Designing a nanobody against a Neorhizobium alkalisoli PAS domain protein

The target is a PAS domain-containing protein from Neorhizobium alkalisoli, and the sequence here may be one domain of it. The site is mostly helical, mixing nonpolar residues with polar and charged ones, with additions from strands and loops.

Target sequence: MGIQAIFQPDLSQLGMYAFDVCANKLIGDSAFANIHGLPVDKAANGLSIEFIINRIVDGDRERTAKEVHTAILTGAFIQSQFRVKTESGELKHVGWFGRCLHDADGMPTQFTGGVFDQSKGFVGRH

Starting nanobody: EVQLVESGGGLVQAGGSLRLSCVASGITLEDSLLAWYRQPPGNERDWVATILLSRTNYADSVKGRFTVSRDNAKNTLYLQMNSLEPEDTATYYCWDLPNAIWGQGTLVTVSS

Predicted complex (target, then binder):
């Protein structure tokens, strides 16, 4: 029996997003907003990619921007993490994954995936 | 060192045209997701246009009047602005996704 067979992630902790690359518009659900420390309506109305990138702390910003850009161009699945500073000044650790879809001409279109609150420990269960 | 330097801003009458340039050094722009933004006086920075590979997109307020393009040989991003209106008055910035870097901006003033 593998650990994956008995471990089920808490889906209330999974935030979902969709980024329209060409329109530069990312929408996220309420869990996405909470994990990022953003107002729910702001994430639902749409965010630009630079708004997301600029909230990332200096130490993580360039690396994450390169990861996102490479994933946009290649369409490869990516899983990574970054830290954001919320409006209240709280530091949040965001784990994320996603993949950029390409159309029939090979052009990037939709980047979709999920986010997790990565500040929680692994040993929170018995 | 990676730098983006905007130029071409200035004073222009309503209905006029202006072409902004953003020259990159230390990086190649060819595959970058590049964008133009503008910050009107006393306001937040607003998205204007994006270019990635051969695909462009524009904010509704500028669609049909502004054209973004890239000259890979000169490593330069352009914004052609036609039919300018006083509401287009702003400092214009270019932005490069892979390096998460802004230029210093170039001021465009459109007089009525």
């Amino acid at each position: 029996m593998g650990i994956q067979a008995i471990f089920q992630p808490d889906l209330s902790q999974l935030g979902m997003y969709a980024f329209d690359v060409c329109a530069n518009k990312l929408i996220g659900d309420s869990a996405f907003a909470n994990i990022h420390g953003l107002p729910v309506d702001k994430a639902a109305n749409g965010l630009s990619i630079e708004f997301i990138i600029n909230r990332i702390v200096d130490g993580d910003r360039e690396r994450t921007a390169k990861e996102v850009h490479t994933a946009i161009l290649t369409g490869a699945f990516i899983q990574s993490q970054f830290r954001v500073k919320t409006e209240s000044g709280e530091l949040k650790h965001v784990g994320w994954f996603g993949r950029c879809l390409h159309d029939a001409d090979g052009m990037p279109t939709q980047f979709t995936g999920g986010v997790f609150d990565q500040s929680k420990g692994f040993v929170g269960r018995h | 060192e990676v730098q983006l330097v905007e130029s071409g801003g200035g004073l222009v009458q309503a209905g006029g045209s202006l072409r902004l340039s953003c020259v990159a050094s230390g990086i190649t722009l060819e595959d970058s997701l590049l964008a133009w933004y503008r910050q009107p006086p006393g306001n937040e920075r607003d998205w204007v246009a994006t270019i990635l590979l051969s695909r462009t997109n524009y904010a509704d307020s500028v669609k049909g009047r502004f054209t973004v393009s890239r000259d890979n040989a000169k490593n330069t991003l352009y914004l052609q602005m036609n039919s300018l209106e006083p509401e287009d008055t702003a400092t214009y910035y270019c932005w490069d996704l892979p390096n998460a870097i802004w230029g210093q901006g170039t001021l465009v003033t459109v007089s009525s």

All structures and binding effects here are model predictions, not experimental findings. Numbering is sequential along each chain rather than by an antibody scheme. Every substitution is in the binder, and each trial is made from and compared with the running best, initially the starting nanobody.

What happens with leucine 33 to glutamine in CDR1 and alanine 100 to glutamate in CDR3? Predicted affinity is far lower. Originally, the binder's Leu33 backbone hydrogen-bonds to target His69, and its Ala100 rests against target Arg61. The variant cannot be placed reliably, so contacts offer no explanation.

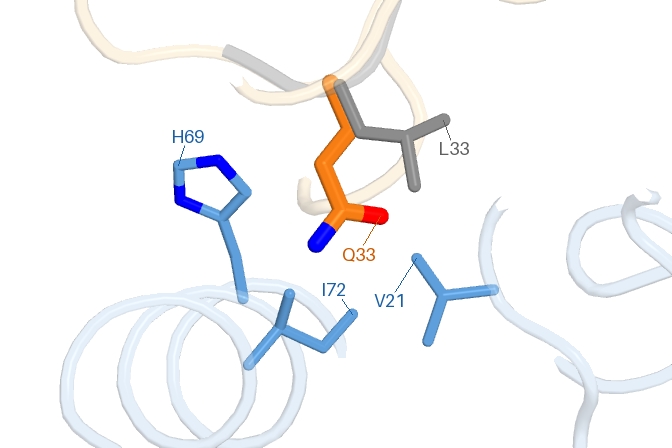
Leucine 33 to glutamine, overlaid on the earlier pose, with the old side chain gray, the new one orange and target Val21, His69 and Ile72 blue. Only one of the repeated predictions is pictured each time, with dashes for its possible hydrogen bonds; the discussion ignores those that don't recur across predictions.

How do proline 98 to arginine and asparagine 99 to serine, both in CDR3, fare? Computed binding goes down. Arginine keeps proline's contact with target His69 and adds a hydrogen bond, while position 99 stays peripheral. Binder Asp31 gains contact with target Leu73, but the Leu33 backbone loses its bond to target His69. These exchanges do not clearly explain the decline.

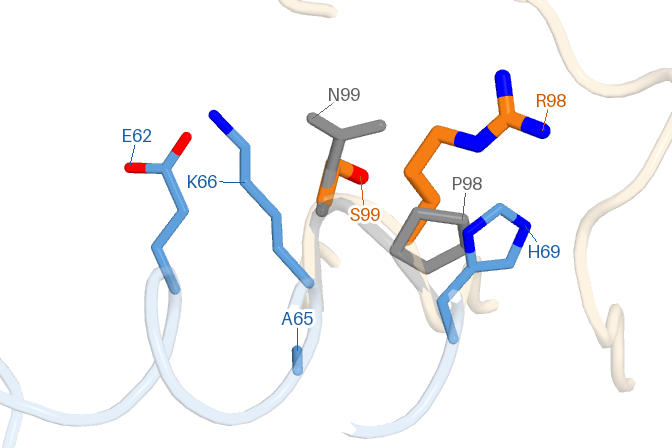
Proline 98 to arginine and asparagine 99 to serine, near target Glu62 and His69.

What about proline 98 to glutamate with asparagine 99 to tyrosine? Predicted affinity is essentially unchanged. Glutamate still lies against target His69, and tyrosine leans on target Glu62 and Lys66, which asparagine only grazes. Losing the binder's Leu33 backbone bond may offset that extra contact.

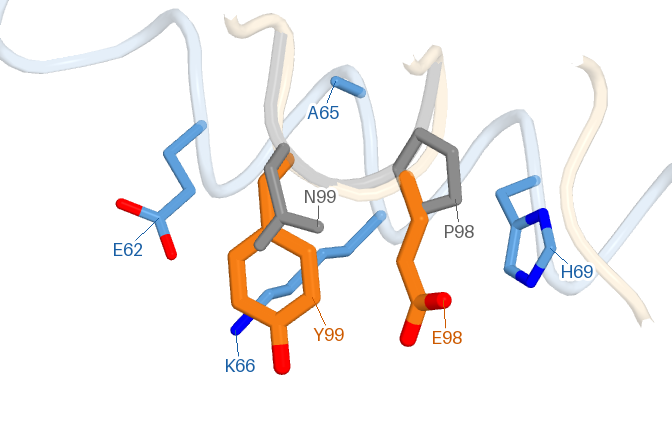
Proline 98 to glutamate and asparagine 99 to tyrosine, near target Glu62, Lys66 and His69.

What follows from arginine 55 to tyrosine in CDR2 with proline 98 to tyrosine? The variant is predicted to bind much more weakly. Binder Arg55 touches target Cys22 and Met107 and forms a salt bridge with target Asp103; uncharged tyrosine keeps only the Met107 contact. Binder Tyr98 reaches target Lys66 as well as His69. Either substitution could be responsible.

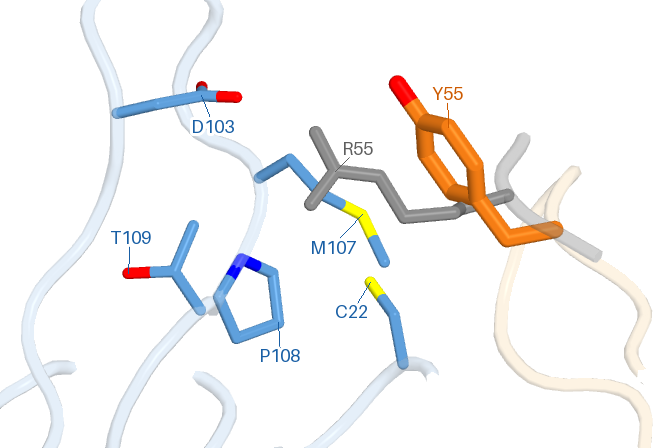
Arginine 55 to tyrosine, beside target Cys22, Asp103 and Met107.

What is the effect of leucine 33 to tyrosine with proline 98 to glutamate? Computed binding goes up, and this becomes the running best. In place of leucine's backbone bond to target His69, tyrosine hydrogen-bonds to the target's Val21 backbone and nestles against Val21 and Ile49. Binder Glu98 maintains contact with target His69. A ring tipped with a hydroxyl plausibly suits a nonpolar patch with accessible backbone, though neither substitution is tested alone.

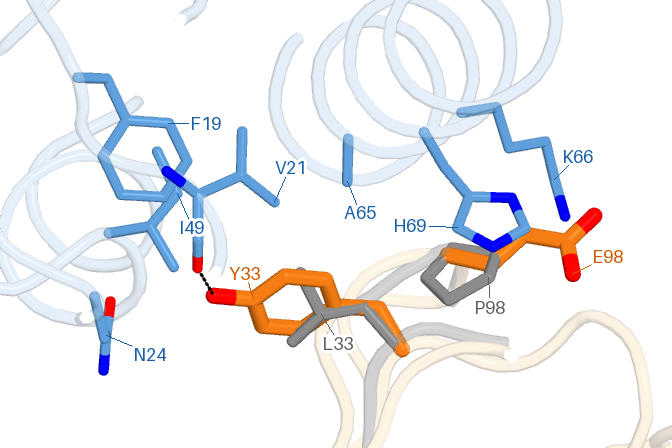
Leucine 33 to tyrosine and proline 98 to glutamate, with target Val21, Ile49 and His69.

How does this design respond to tyrosine 33 to aspartate and, in CDR2, serine 54 to asparagine? The predicted effect is strongly negative, and no dependable pose emerges. Binder Ser54 only brushes target Met107, whereas Tyr33 covers target Val21 and Ile49. A short, charged side chain may suit those nonpolar partners poorly.

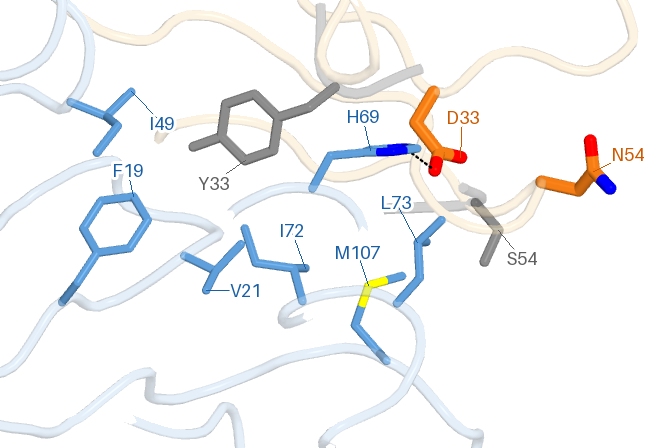
Tyrosine 33 to aspartate and serine 54 to asparagine, with target Val21, Ile49 and Met107.

What do tyrosine 33 to methionine and leucine 52 to methionine, in CDR2, do? Computed binding drops sharply. Binder Met33 touches target Asn24 and Ile49 but lacks the bond to Val21, while position 52 trades target Pro108 for Ile72 and Leu73. Despite new hydrogen bonds elsewhere, binder Trp95 loses target Ile49 and binder Trp102 loses target Glu50, suggesting a wider disturbance.

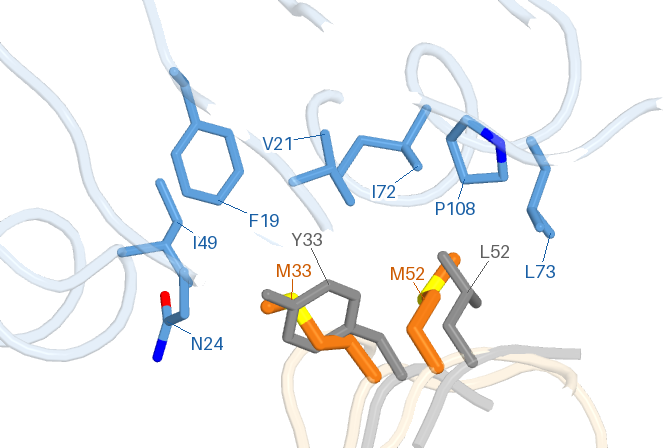
Tyrosine 33 to methionine and leucine 52 to methionine, with target Val21, Ile49 and Leu73.

What comes of leucine 52 to threonine with arginine 55 to histidine? This pair is predicted to bind far worse. It replaces residues that engage target Pro108, Cys22, Met107 and Asp103, but without a trustworthy pose the cause remains uncertain.

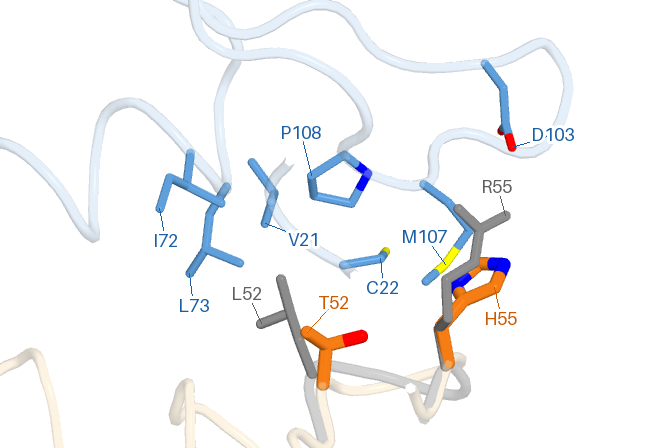
Leucine 52 to threonine and arginine 55 to histidine, overlaid on the earlier pose near target Asp103 and Pro108.

How does leucine 52 to isoleucine fare with asparagine 99 to tyrosine? The design is predicted to bind more tightly, and both substitutions join the running best. Leucine's contact with target Pro108 loosens into glancing touches on it and nearby residues. Tyrosine lies against target Lys66 instead of hydrogen-bonding to it. A ring can suit lysine's hydrocarbon stem, but the earlier pair containing binder Tyr99 is neutral, so the contacts do not settle the cause.

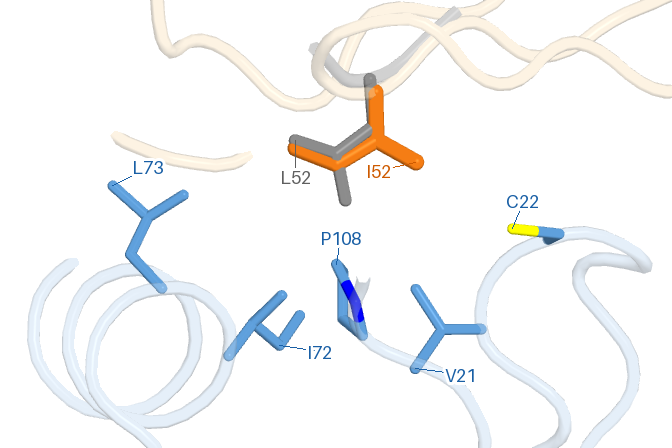
Leucine 52 to isoleucine, among target Val21, Cys22, Leu73 and Pro108.

What happens with leucine 53 to proline in CDR2 and alanine 100 to arginine? Predicted affinity is much lower. Proline gives up leucine's close fit against target Leu73 and Met107. Arginine leaves target Arg61 for Glu50, Ile53 and a salt bridge with Glu62, while binder Asp31, Tyr33 and Tyr37 lose contacts. The new charge pair apparently cannot repay the disruption.

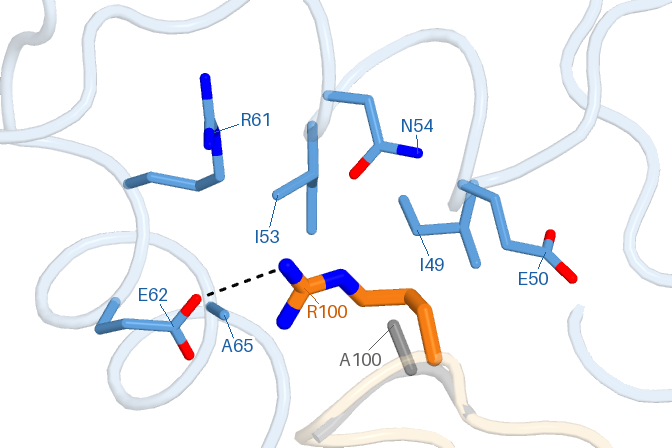
Alanine 100 to arginine, with the old binder overlaid on the new pose near target Glu50, Arg61 and Glu62.

What about serine 54 to alanine with leucine 97 to valine in CDR3? Computed binding falls steeply. Position 54 stays at the margin, by target Met107. Binder Leu97 spans target Ile53, Ala65 and His69, whereas valine meets Ile49 instead. Losing that span is the likelier cause, despite added contacts from binder Tyr33 and Ile52.

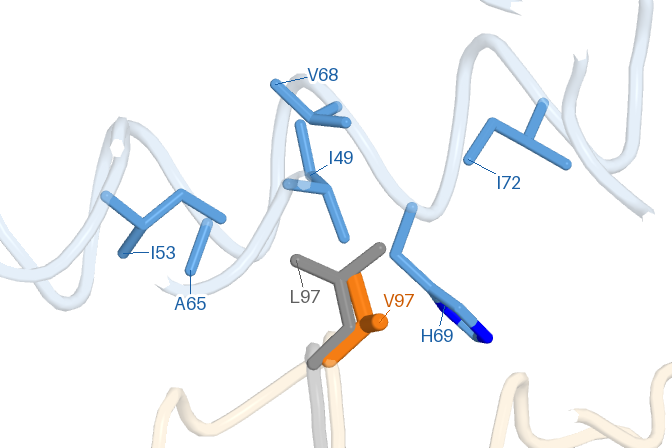
Leucine 97 to valine, among target Ile49, Ile53, Ala65 and His69.

What is the result of tyrosine 99 to threonine with alanine 100 to glycine? The variant is predicted to bind far more weakly, and its placement is uncertain. The original side chains touch target Lys66 and Arg61, respectively. Trimming them may remove that support, and glycine may loosen the loop.

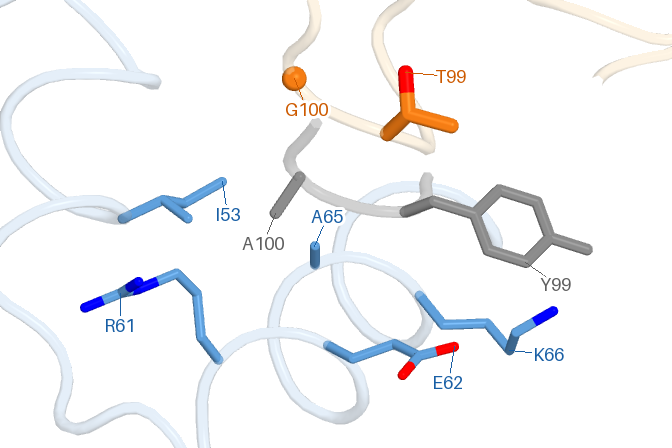
Tyrosine 99 to threonine and alanine 100 to glycine, near target Arg61 and Lys66.

How do tryptophan 95 to tyrosine and tyrosine 99 to phenylalanine, both in CDR3, perform? Predicted affinity is far lower, with no reliable pose. Binder Trp95 covers target Ile49, Glu50 and Ile53, which a smaller ring may fail to do. The hydroxyl removed from position 99, beside target Lys66, could also matter.

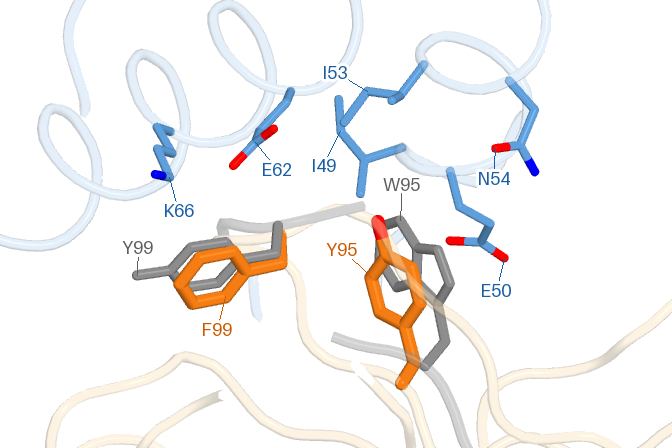
Tryptophan 95 to tyrosine and tyrosine 99 to phenylalanine, with target Ile49, Ile53 and Lys66.

What follows from threonine 50 to histidine and arginine 55 to serine, both in CDR2? Computed binding stays about level, and the running best stands. Serine gives up arginine's contact with target Cys22 and its salt bridge to Asp103. Histidine, reaching further than threonine, touches target Cys22 and takes over binder Tyr33's bond to the target's Val21 backbone. Binder Asn57 loses a hydrogen bond while Ile52 gains nonpolar contacts, so gains and losses may cancel.

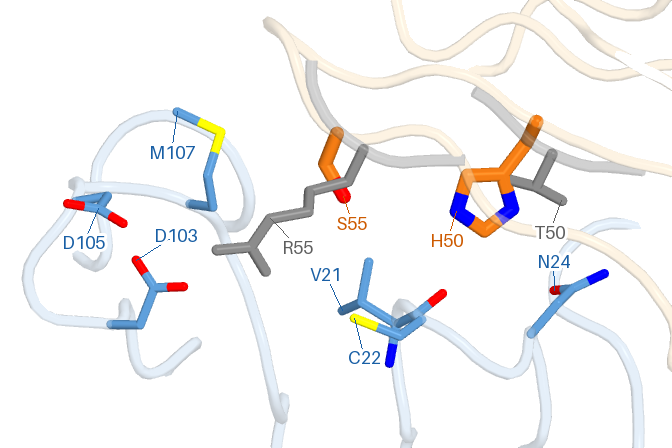
Threonine 50 to histidine and arginine 55 to serine, with target Val21, Cys22 and Asp103.

What do glutamate 98 to asparagine and tyrosine 99 to glutamate bring? The predicted effect is negative. Binder Asn98 and the Tyr33 backbone gain hydrogen bonds to target His69. Binder Glu99 replaces ring contact with a salt bridge to target Lys66, but sits near target Glu62, where repulsion may outweigh the gains.

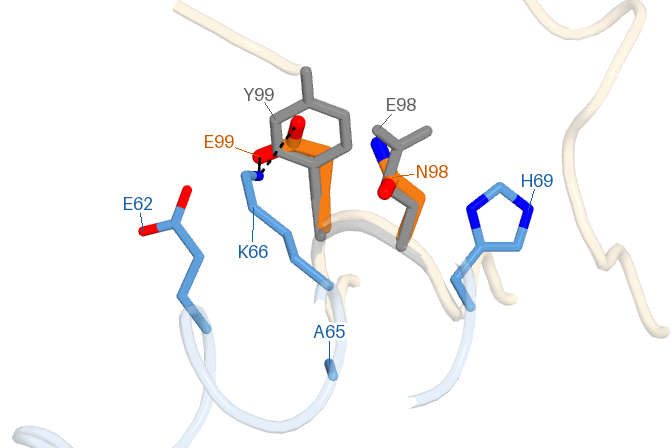
Glutamate 98 to asparagine and tyrosine 99 to glutamate, near target Glu62, Lys66 and His69.

How does leucine 97 to methionine fare with alanine 100 to asparagine? The design is predicted to bind much worse. Methionine keeps target His69 but exchanges Ile53 and Ala65 for Ile49, Val68 and Ile72. Asparagine touches target Ile53 as well as Arg61. Shape may matter more than added contact here, though the two effects cannot be separated.

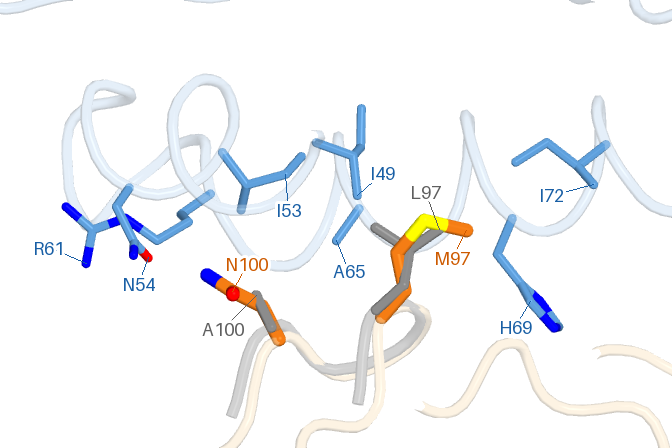
Leucine 97 to methionine and alanine 100 to asparagine, with target Ile53, Arg61 and His69.

The best design overall carries leucine 33 to tyrosine, leucine 52 to isoleucine, proline 98 to glutamate and asparagine 99 to tyrosine. It is predicted to bind far better than the starting nanobody, with a confidently modelled interface.

Final sequence: EVQLVESGGGLVQAGGSLRLSCVASGITLEDSYLAWYRQPPGNERDWVATIILSRTNYADSVKGRFTVSRDNAKNTLYLQMNSLEPEDTATYYCWDLEYAIWGQGTLVTVSS

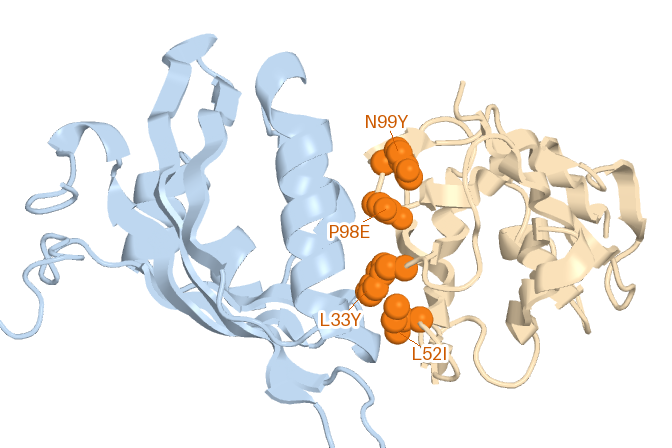
The final complex, with the target pale blue, the binder pale orange and the substituted side chains as orange spheres.

What does this target want? Since substitutions come in pairs, preferences at single positions are inferences. The predictions favor a binder with tyrosine at 33 against target Val21 and Ile49, tryptophan at 95 over target Ile49, Glu50 and Ile53, and leucine at 97 spanning target Ile53, Ala65 and His69. They also favor nonpolar leucine at 53 by target Leu73 and Met107, tyrosine at 99 along target Lys66, and small alanine at 100 by target Arg61. The binder's framework Tyr37, Trp47 and Trp102 supply further contacts, as do its Asp31 and Asn57, though none is varied.

Binder Arg55 pairs with target Asp103, but serine is tolerated there alongside histidine at 50. The predictions disfavor pairs that remove the ring at 33, shrink it at 95, reshape 97, put proline at 53, replace alanine at 100 or bring a negative charge close to target Glu62.